# Single edits to a minibinder against Methanocella archease

The site on Methanocella archease poses a problem of mixed chemistry. Acidic side chains lie beside exposed aromatic and nonpolar ones, so a binder has to cover greasy surface without leaving buried charges unpartnered.

Target sequence: MDMKRFEYLEHTADAEFIAYGRTVDEAFENSALAMASLMVDPATVSASVEKDVELTGDALDMLLYDWLSELLYIFEVDRLVFGRFGVHVTEGGEYSLKAKVWGESIEKHPDVFLHIKAVTFHGLRFEKRNNIYEAQVVLDI

Starting binder, a helical design of 89 residues: NKEVEMIIKQSKKNLKEVKAAKELMKGDPELFAELDELEKEIEDLLVEAEHIYNNPELIEADKGLVDRVEKANQKLMHLKFTLRAKIAQ

The two are predicted to dock like this:
């Protein structure tokens, strides 16, 4: 069965998506791809710069919020756009996210499609339904 | 409501992280002061969120709270990047 990685939902003022994964890792990767795809075509982004991300959290929905917020912050501060993501989430006493992200300077992408102001708590959801993880996110644009 | 519950959870996590960052930055007065100011802001936000959670009839009063929590989270992320840069030196 071919599973779509994400889909955008209609929203009057903001951007909203549901990202899918057969694993937590895949759903986190696909939510990052969904967010990045609002700004650039990921296929046009070279993997010349690599960044590491490490996060912890008590709940997967809050870890998802922090994951996407970290990527948005790196985009804004380091002026990098990303097209590829590798995520590994483990559960011990708390959840631990370790990720690598690949991209390049925003200067090579002067026509960024959309400005994302923030990741929001509105409708934020991470759960498993019918053996598929769903990551639903609303972004303030 | 669920949004207020998430605000409380995020604020508690942010507060824990700010306190840990302040311990690491005792030798950097400017960054320590910024973290201290952020800590007080998060404490105030947490008090407000818990008040609304316990008094749901105040829901109209929380319209600015979400924005303030999201801004506080962004400030914390900025300070964490500054901390990473200083440790790397």
């Amino acid at each position: 069965m071919d599973m779509k990685r994400f889909e955008y939902l209609e929203h009057t003022a903001d951007a909203e998506f549901i990202a899918y994964g057969r694993t937590v890792d895949e759903a986190f990767e696909n939510s990052a791809l969904a967010m990045a795809s609002l700004m650039v075509d990921p296929a046009t982004v070279s993997a010349s710069v690599e960044k590491d991300v490490e996060l912890t959290g008590d709940a997967l929905d809050m870890l998802l919020y922090d994951w996407l917020s970290e990527l948005l912050y790196i985009f804004e501060v380091d002026r990098l756009v990303f097209g590829r993501f590798g995520v590994h989430v483990t559960e011990g006493g708390e959840y631990s996210l370790k990720a690598k992200v690949w991209g390049e300077s925003i200067e090579k992408h002067p026509d960024v499609f959309l400005h994302i102001k923030a990741v929001t708590f509105h409708g934020l959801r991470f759960e498993k339904r019918n053996n598929i993880y769903e990551a639903q996110v609303v972004l303030d644009i | 409501n669920k949004e207020v519950e998430m605000i409380i959870k995020q604020s508690k996590k942010n507060l824990k992280e700010v306190k840990a960052a302040k311990e690491l930055m005792k030798g950097d007065p400017e960054l320590f002061a910024e973290l201290d100011e952020l800590e007080k802001e998060i404490e105030d936000l947490l008090v407000e969120a818990e008040h609304i959670y316990n008094n749901p009839e105040l829901i109209e009063a929380d319209k600015g709270l979400v924005d303030r929590v999201e801004k506080a989270n962004q400030k914390l992320m900025h300070l964490k990047f500054t901390l990473r840069a200083k440790i790397a030196q």

All structures and binding effects described here come from prediction, not experiment. Each step makes one edit to the incumbent, the best design so far, and is judged against it. The first incumbent is the starting binder, which the model cannot place reliably on the target.

## 1. F81->M

F81->M, in binder helix 3, makes binding less likely by the model. A flexible thioether replaces an aromatic ring, but neither design docks reliably, so contacts cannot explain the difference. The starting binder stays.

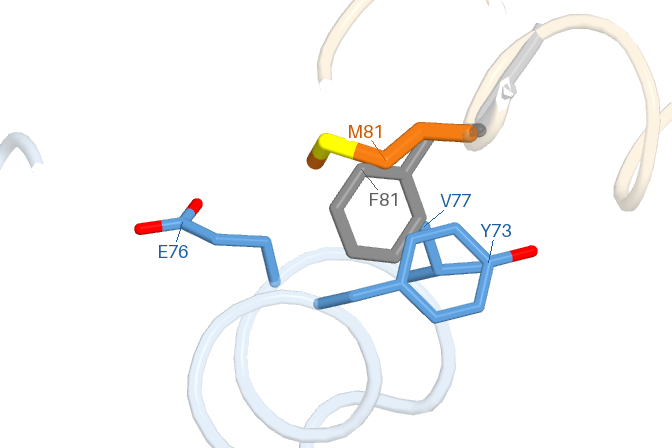
F81->M near target Y73, E76 and V77, with the old binder overlaid on the new pose, the old side chain gray, the new one orange and target residues blue. Only one of the repeated predictions is pictured each time, with dashes for its possible hydrogen bonds; the description keeps to bonds found in a majority of the models.

## 2. Q10->H

With Q10->H in helix 1, the design is more likely to bind, by the model, and becomes the incumbent. A defined pose emerges, in which binder H10 lies against target M62, Y65 and F121 and hydrogen-bonds to target D66. Imidazole plausibly suits this mixed patch by offering both a flat ring and a hydrogen-bond donor.

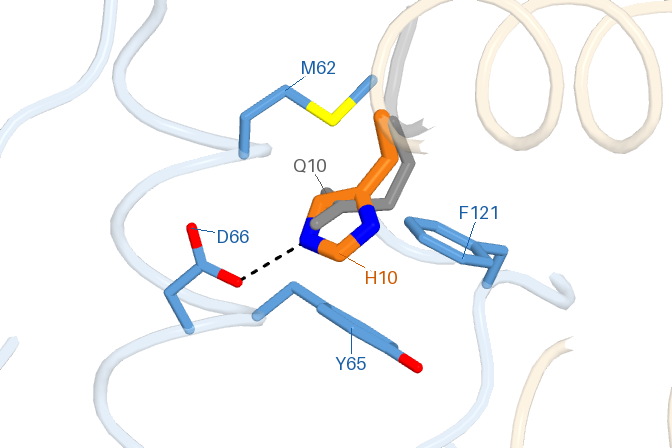
Q10->H with target M62, Y65, D66 and F121.

## 3. E3->R

E3->R leaves the design far less likely to bind, by the model, and is discarded. Binder E3, early in helix 1, rests against target loop residues F121 and H122; with arginine, the pose becomes uncertain. Reversed charge or added length could be responsible.

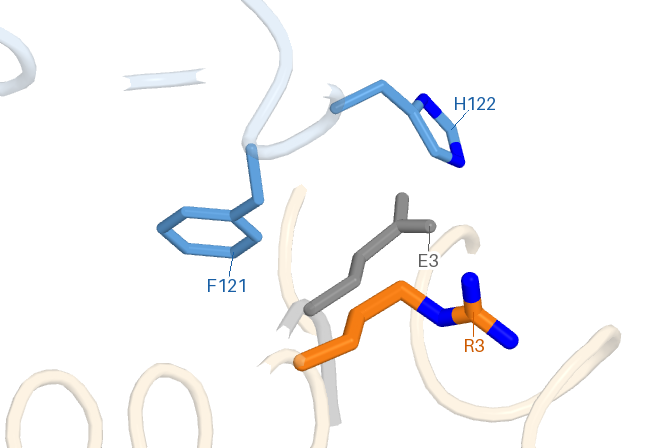
E3->R with target F121 and H122.

## 4. V69->P

V69->P in helix 3 leaves the predicted likelihood of binding about the same. Proline sits against target F121, which valine only grazes. Binder E70 gains contact with target T120, while binder H78 loses contact with target Y73. These shifts may cancel, and the incumbent keeps valine.

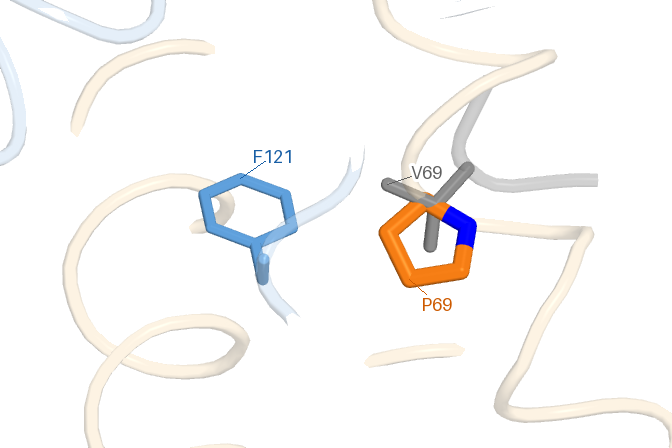
V69->P with target F121.

## 5. K13->R

After K13->R in helix 1, the design is about as likely to bind, by the model. Arginine keeps lysine's salt bridge to target D66 but loses its hydrogen bond to the backbone of target T56. Binder H10 also loses its hydrogen bond to D66. Keeping the charge pair may be enough here, but the edit is not adopted.

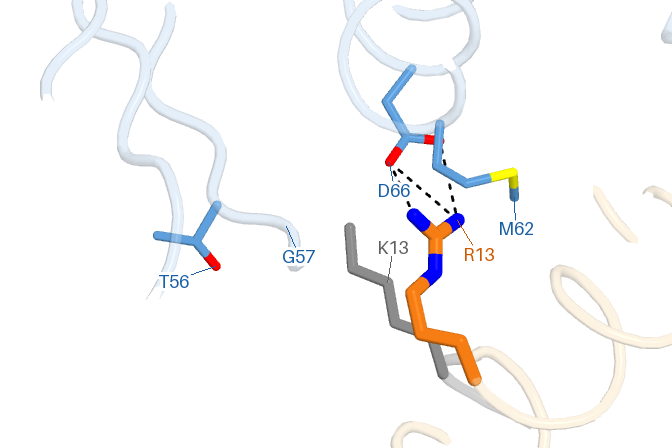
K13->R with target T56, G57, M62 and D66.

## 6. H10->D

H10->D makes binding far less likely, by the model. The ring that covers target M62, Y65 and F121 is gone, and the binder no longer docks reliably. Aspartate probably also suffers from bringing a negative charge toward target D66, histidine's hydrogen-bond partner. H10 stays.

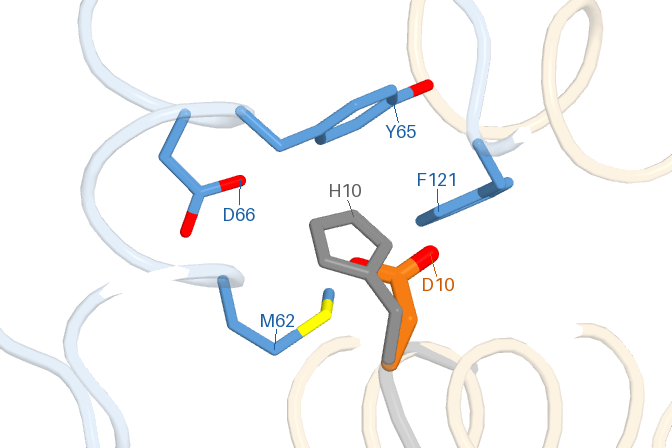
H10->D with target M62, Y65, D66 and F121.

## 7. K13->Y

For K13->Y, the model finds binding far less likely. Lysine engages target D66 and the T56 backbone, whereas the tyrosine variant has no dependable pose. A neutral ring cannot form the salt bridge and may be too bulky for the space. Lysine is retained.

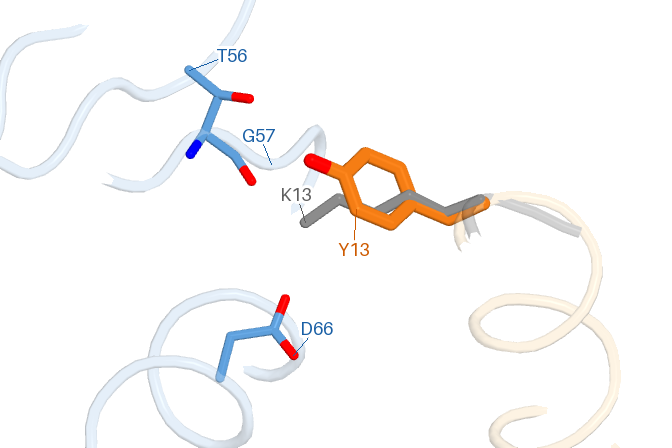
K13->Y near target T56, G57 and D66, with the variant overlaid on the earlier design's pose.

## 8. M6->Q

The M6->Q variant is less likely to bind, by the model, and is dropped. Binder M6, in helix 1, nestles among target D61, M62, F121 and L124. Glutamine still touches M62 and hydrogen-bonds to D61 and the L124 backbone, but leaves F121. Elsewhere, binder K13 meets target G57, and binder E70 moves away from target A118 and the like-charged D140. The new hydrogen bonds apparently do not repay the lost nonpolar packing.

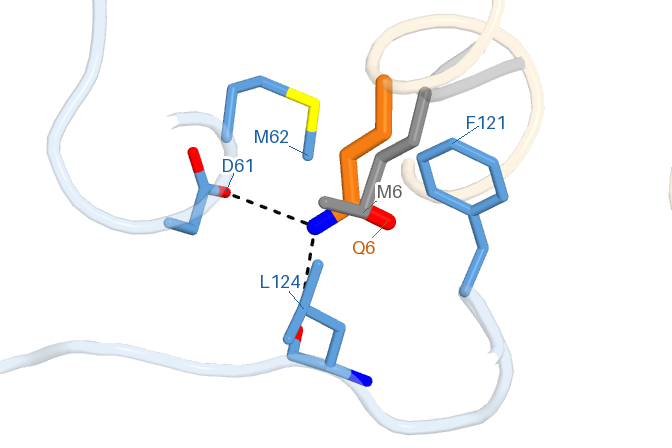
M6->Q with target D61, M62, F121 and L124.

## 9. F81->M

F81->M, now in the H10 background, is again less likely to bind, by the model. Binder F81 leans on target Y73 in the incumbent, and with methionine the placement becomes unreliable. This suggests that a ring complements the tyrosine better than a flexible chain does. F81 stays.

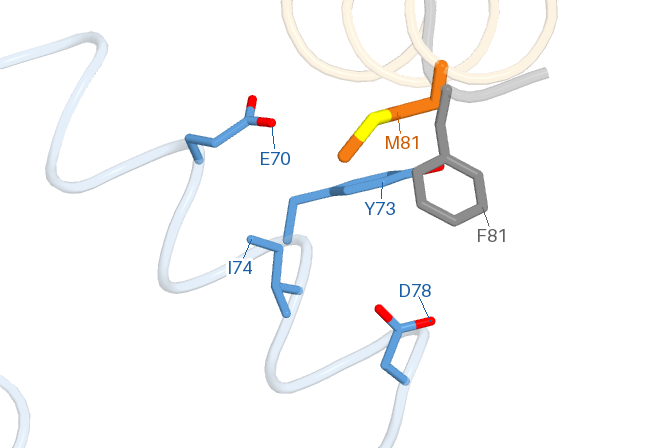
F81->M with target E70, Y73, I74 and D78.

## 10. D67->N

D67->N in helix 3 barely changes the modelled likelihood of binding. Binder D67 only brushes target K117, and asparagine makes no consistent target contact. The charge at this peripheral position seems to contribute little, and the incumbent stands.

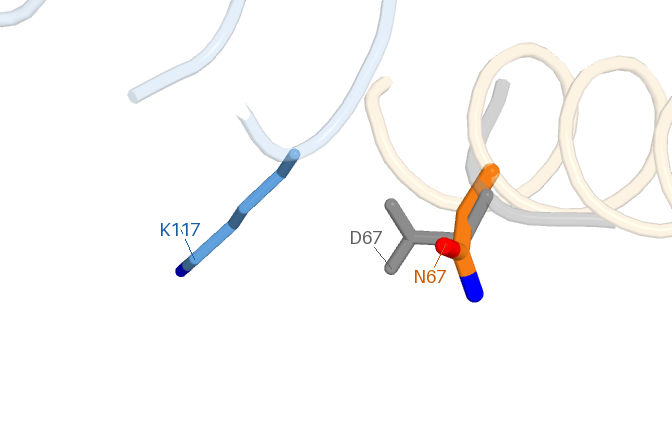
D67->N with target K117.

## 11. K13->V

With K13->V, binding is less likely by the model, so lysine remains. Valine has no lasting contact with the target, giving up both the D66 salt bridge and the T56 backbone hydrogen bond. Together with the arginine and tyrosine results, this points to a need for a long, positively charged side chain.

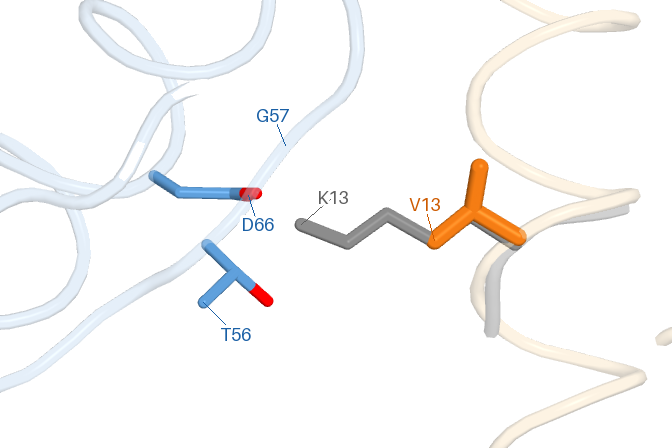
K13->V with target T56, G57 and D66.

## 12. E3->S

E3->S makes the design less likely to bind, by the model, and is rejected. Serine only skims target F121 and H122, which glutamate lies against. Binder V69 moves onto F121, but this appears not to compensate for the shorter side chain.

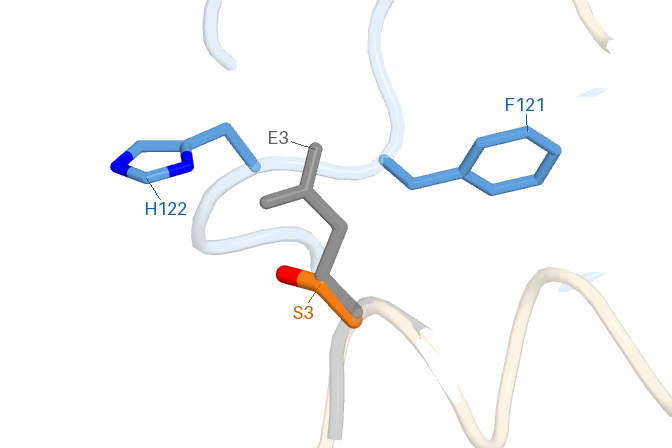
E3->S with target F121 and H122.

## 13. E70->H

The design with E70->H in helix 3 is roughly as likely to bind as the incumbent, by the model. Binder E70 touches target A118 and sits near the like-charged target D140. Histidine keeps the A118 contact, removes the charge conflict and hydrogen-bonds to the backbone of target K117. The contacts do not explain why this brings no gain, and glutamate stays.

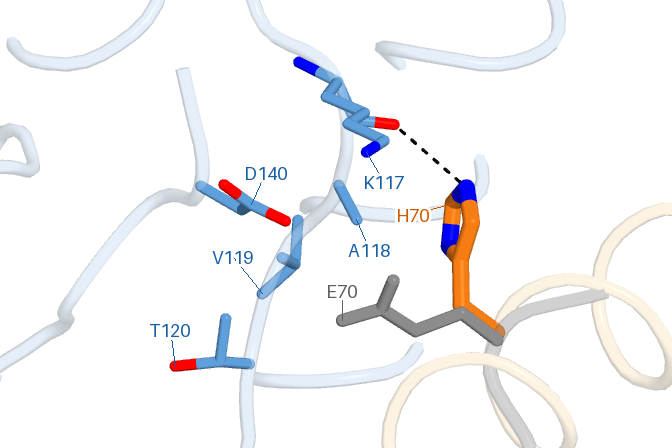
E70->H with target K117, A118, V119, T120 and D140.

## 14. E3->A

E3->A lowers the predicted likelihood of binding and is not kept. Glutamate's contact with target F121 and H122 gives way to an uncertain pose. Alanine favors helices, so lost reach or charge is a likelier cause than a weakened fold. Since the longer arginine also fares poorly, length alone seems insufficient.

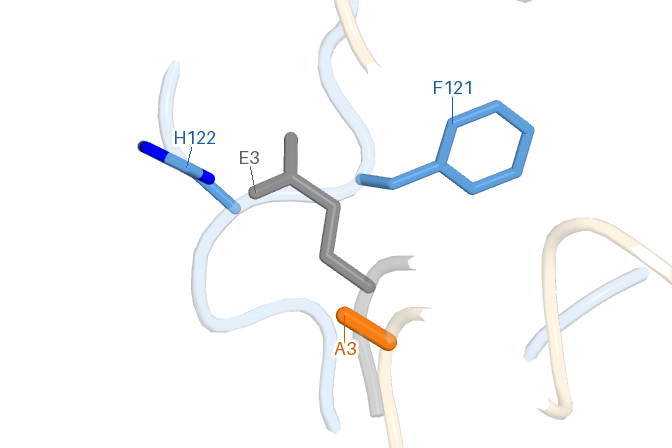
E3->A with target F121 and H122.

## 15. H10->T

H10->T yields a design far less likely to bind, by the model, and H10 is retained. The defined contacts with target M62, Y65, D66 and F121 disappear along with the reliable pose. Threonine is neutral, so charge repulsion cannot be the whole story at this position. Glutamine, aspartate and threonine all lack histidine's ring, which may be the decisive feature.

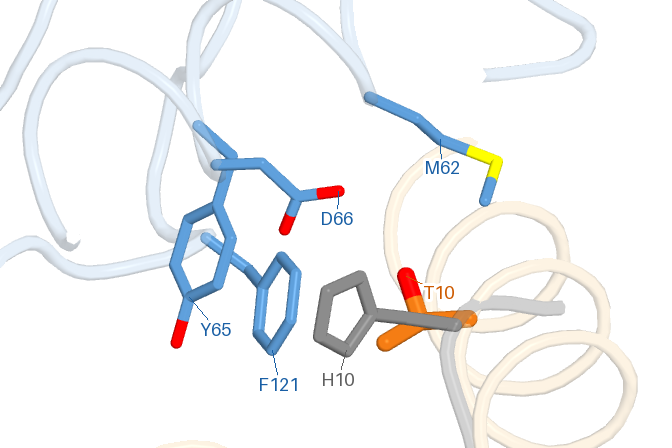
H10->T with target M62, Y65, D66 and F121.

## 16. M77->I

M77->I in helix 3 makes the design far more likely to bind, by the model, and it becomes the incumbent. Both side chains sit against target S69 and Y73, so the contacts alone do not explain the gain. The branched, less flexible isoleucine may fit this surface more snugly and lose less freedom on binding.

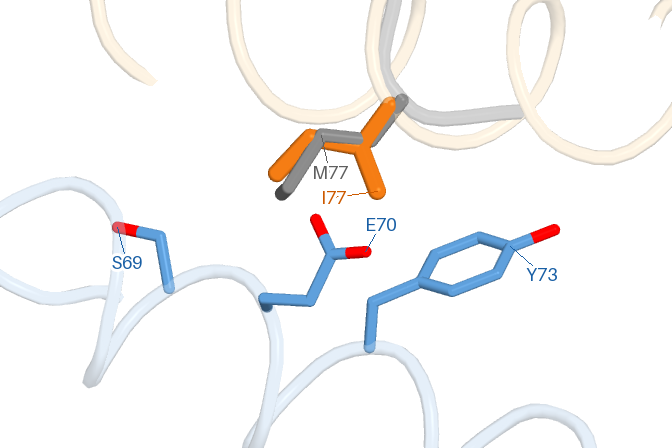
M77->I with target S69, E70 and Y73.

## 17. K2->R

K2->R, at the start of helix 1, leaves binding about as likely by the model. Lysine has only glancing contact with target L124, while arginine forms a salt bridge with target D61. An ion pair at the interface edge may gain little because water competes for both partners. The edit is not carried forward.

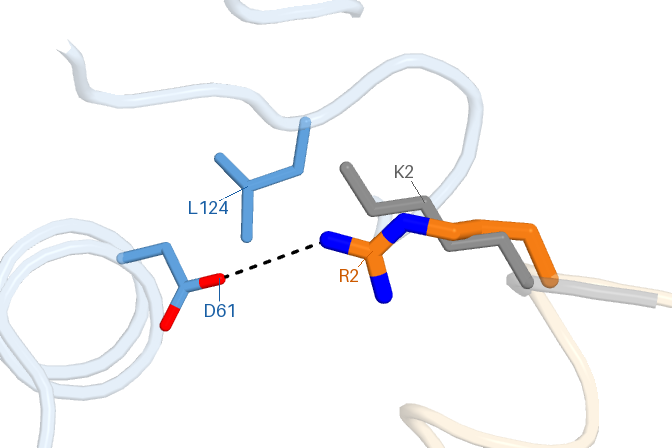
K2->R with target D61 and L124.

## 18. F81->H

The F81->H design is more likely to bind, by the model, and replaces the incumbent. In the I77 background, binder F81 contacts target E70, Y73 and I74. Histidine gives up I74, stays against Y73 and hydrogen-bonds to target E70. Unlike methionine, it preserves a ring, and its polar nitrogen plausibly suits the neighboring carboxylate better than a phenyl edge does.

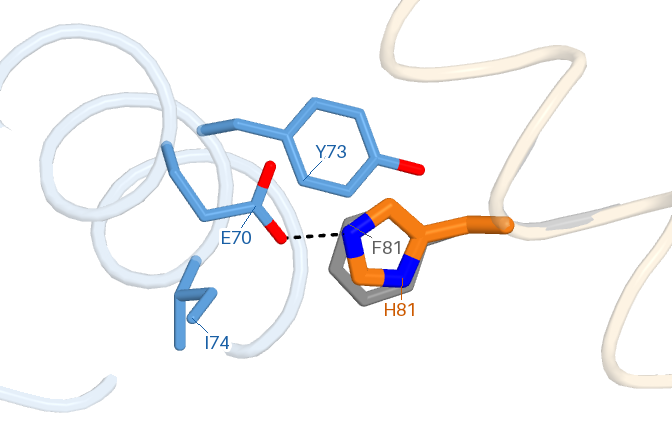
F81->H with target E70, Y73 and I74.

## The best design and what the target favors

The best design carries Q10->H, M77->I and F81->H. By the model, it is far more likely to bind than the starting binder, and its interface is predicted with confidence.

Final sequence: NKEVEMIIKHSKKNLKEVKAAKELMKGDPELFAELDELEKEIEDLLVEAEHIYNNPELIEADKGLVDRVEKANQKLIHLKHTLRAKIAQ

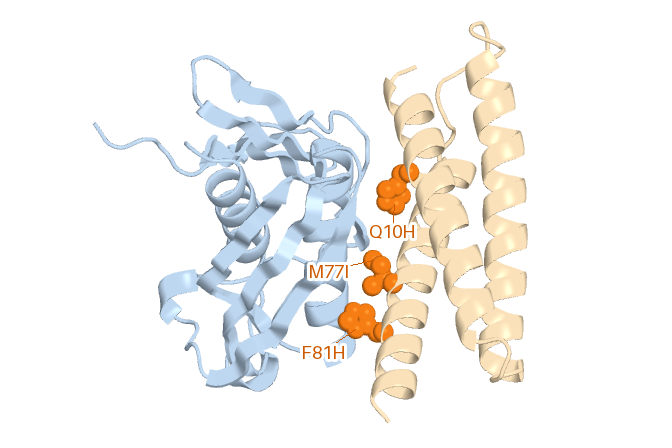
The final complex, with the target pale blue, the binder pale orange and side chains that differ from the start shown as orange spheres.

On binder helix 1, the predictions favor histidine at position 10, covering target M62, Y65 and F121 while hydrogen-bonding to D66. They also favor glutamate at 3 against target F121 and H122, nonpolar methionine at 6, and lysine or arginine at 13 to pair with target D66. Binder I7 and K9 add contacts with target F121 and M62, respectively, but are untested.

On helix 3, the predictions favor compact, nonpolar isoleucine at 77 against target S69 and Y73, and a ring at 81, preferably one that can hydrogen-bond to target E70. Binder Q74 and H78, also untested, hydrogen-bond to the target's K117 backbone and Y73, respectively. Binder positions 2, 67, 69 and 70 tolerate the substitutions tried.

The predictions argue against small or positive side chains at binder position 3, a polar amide at 6, ringless replacements at 10 or 81, and loss of the positive charge at 13. An added hydrogen bond or salt bridge does not by itself improve predicted binding. This site appears to reward polar contacts most when the same side chain also covers the adjacent nonpolar surface.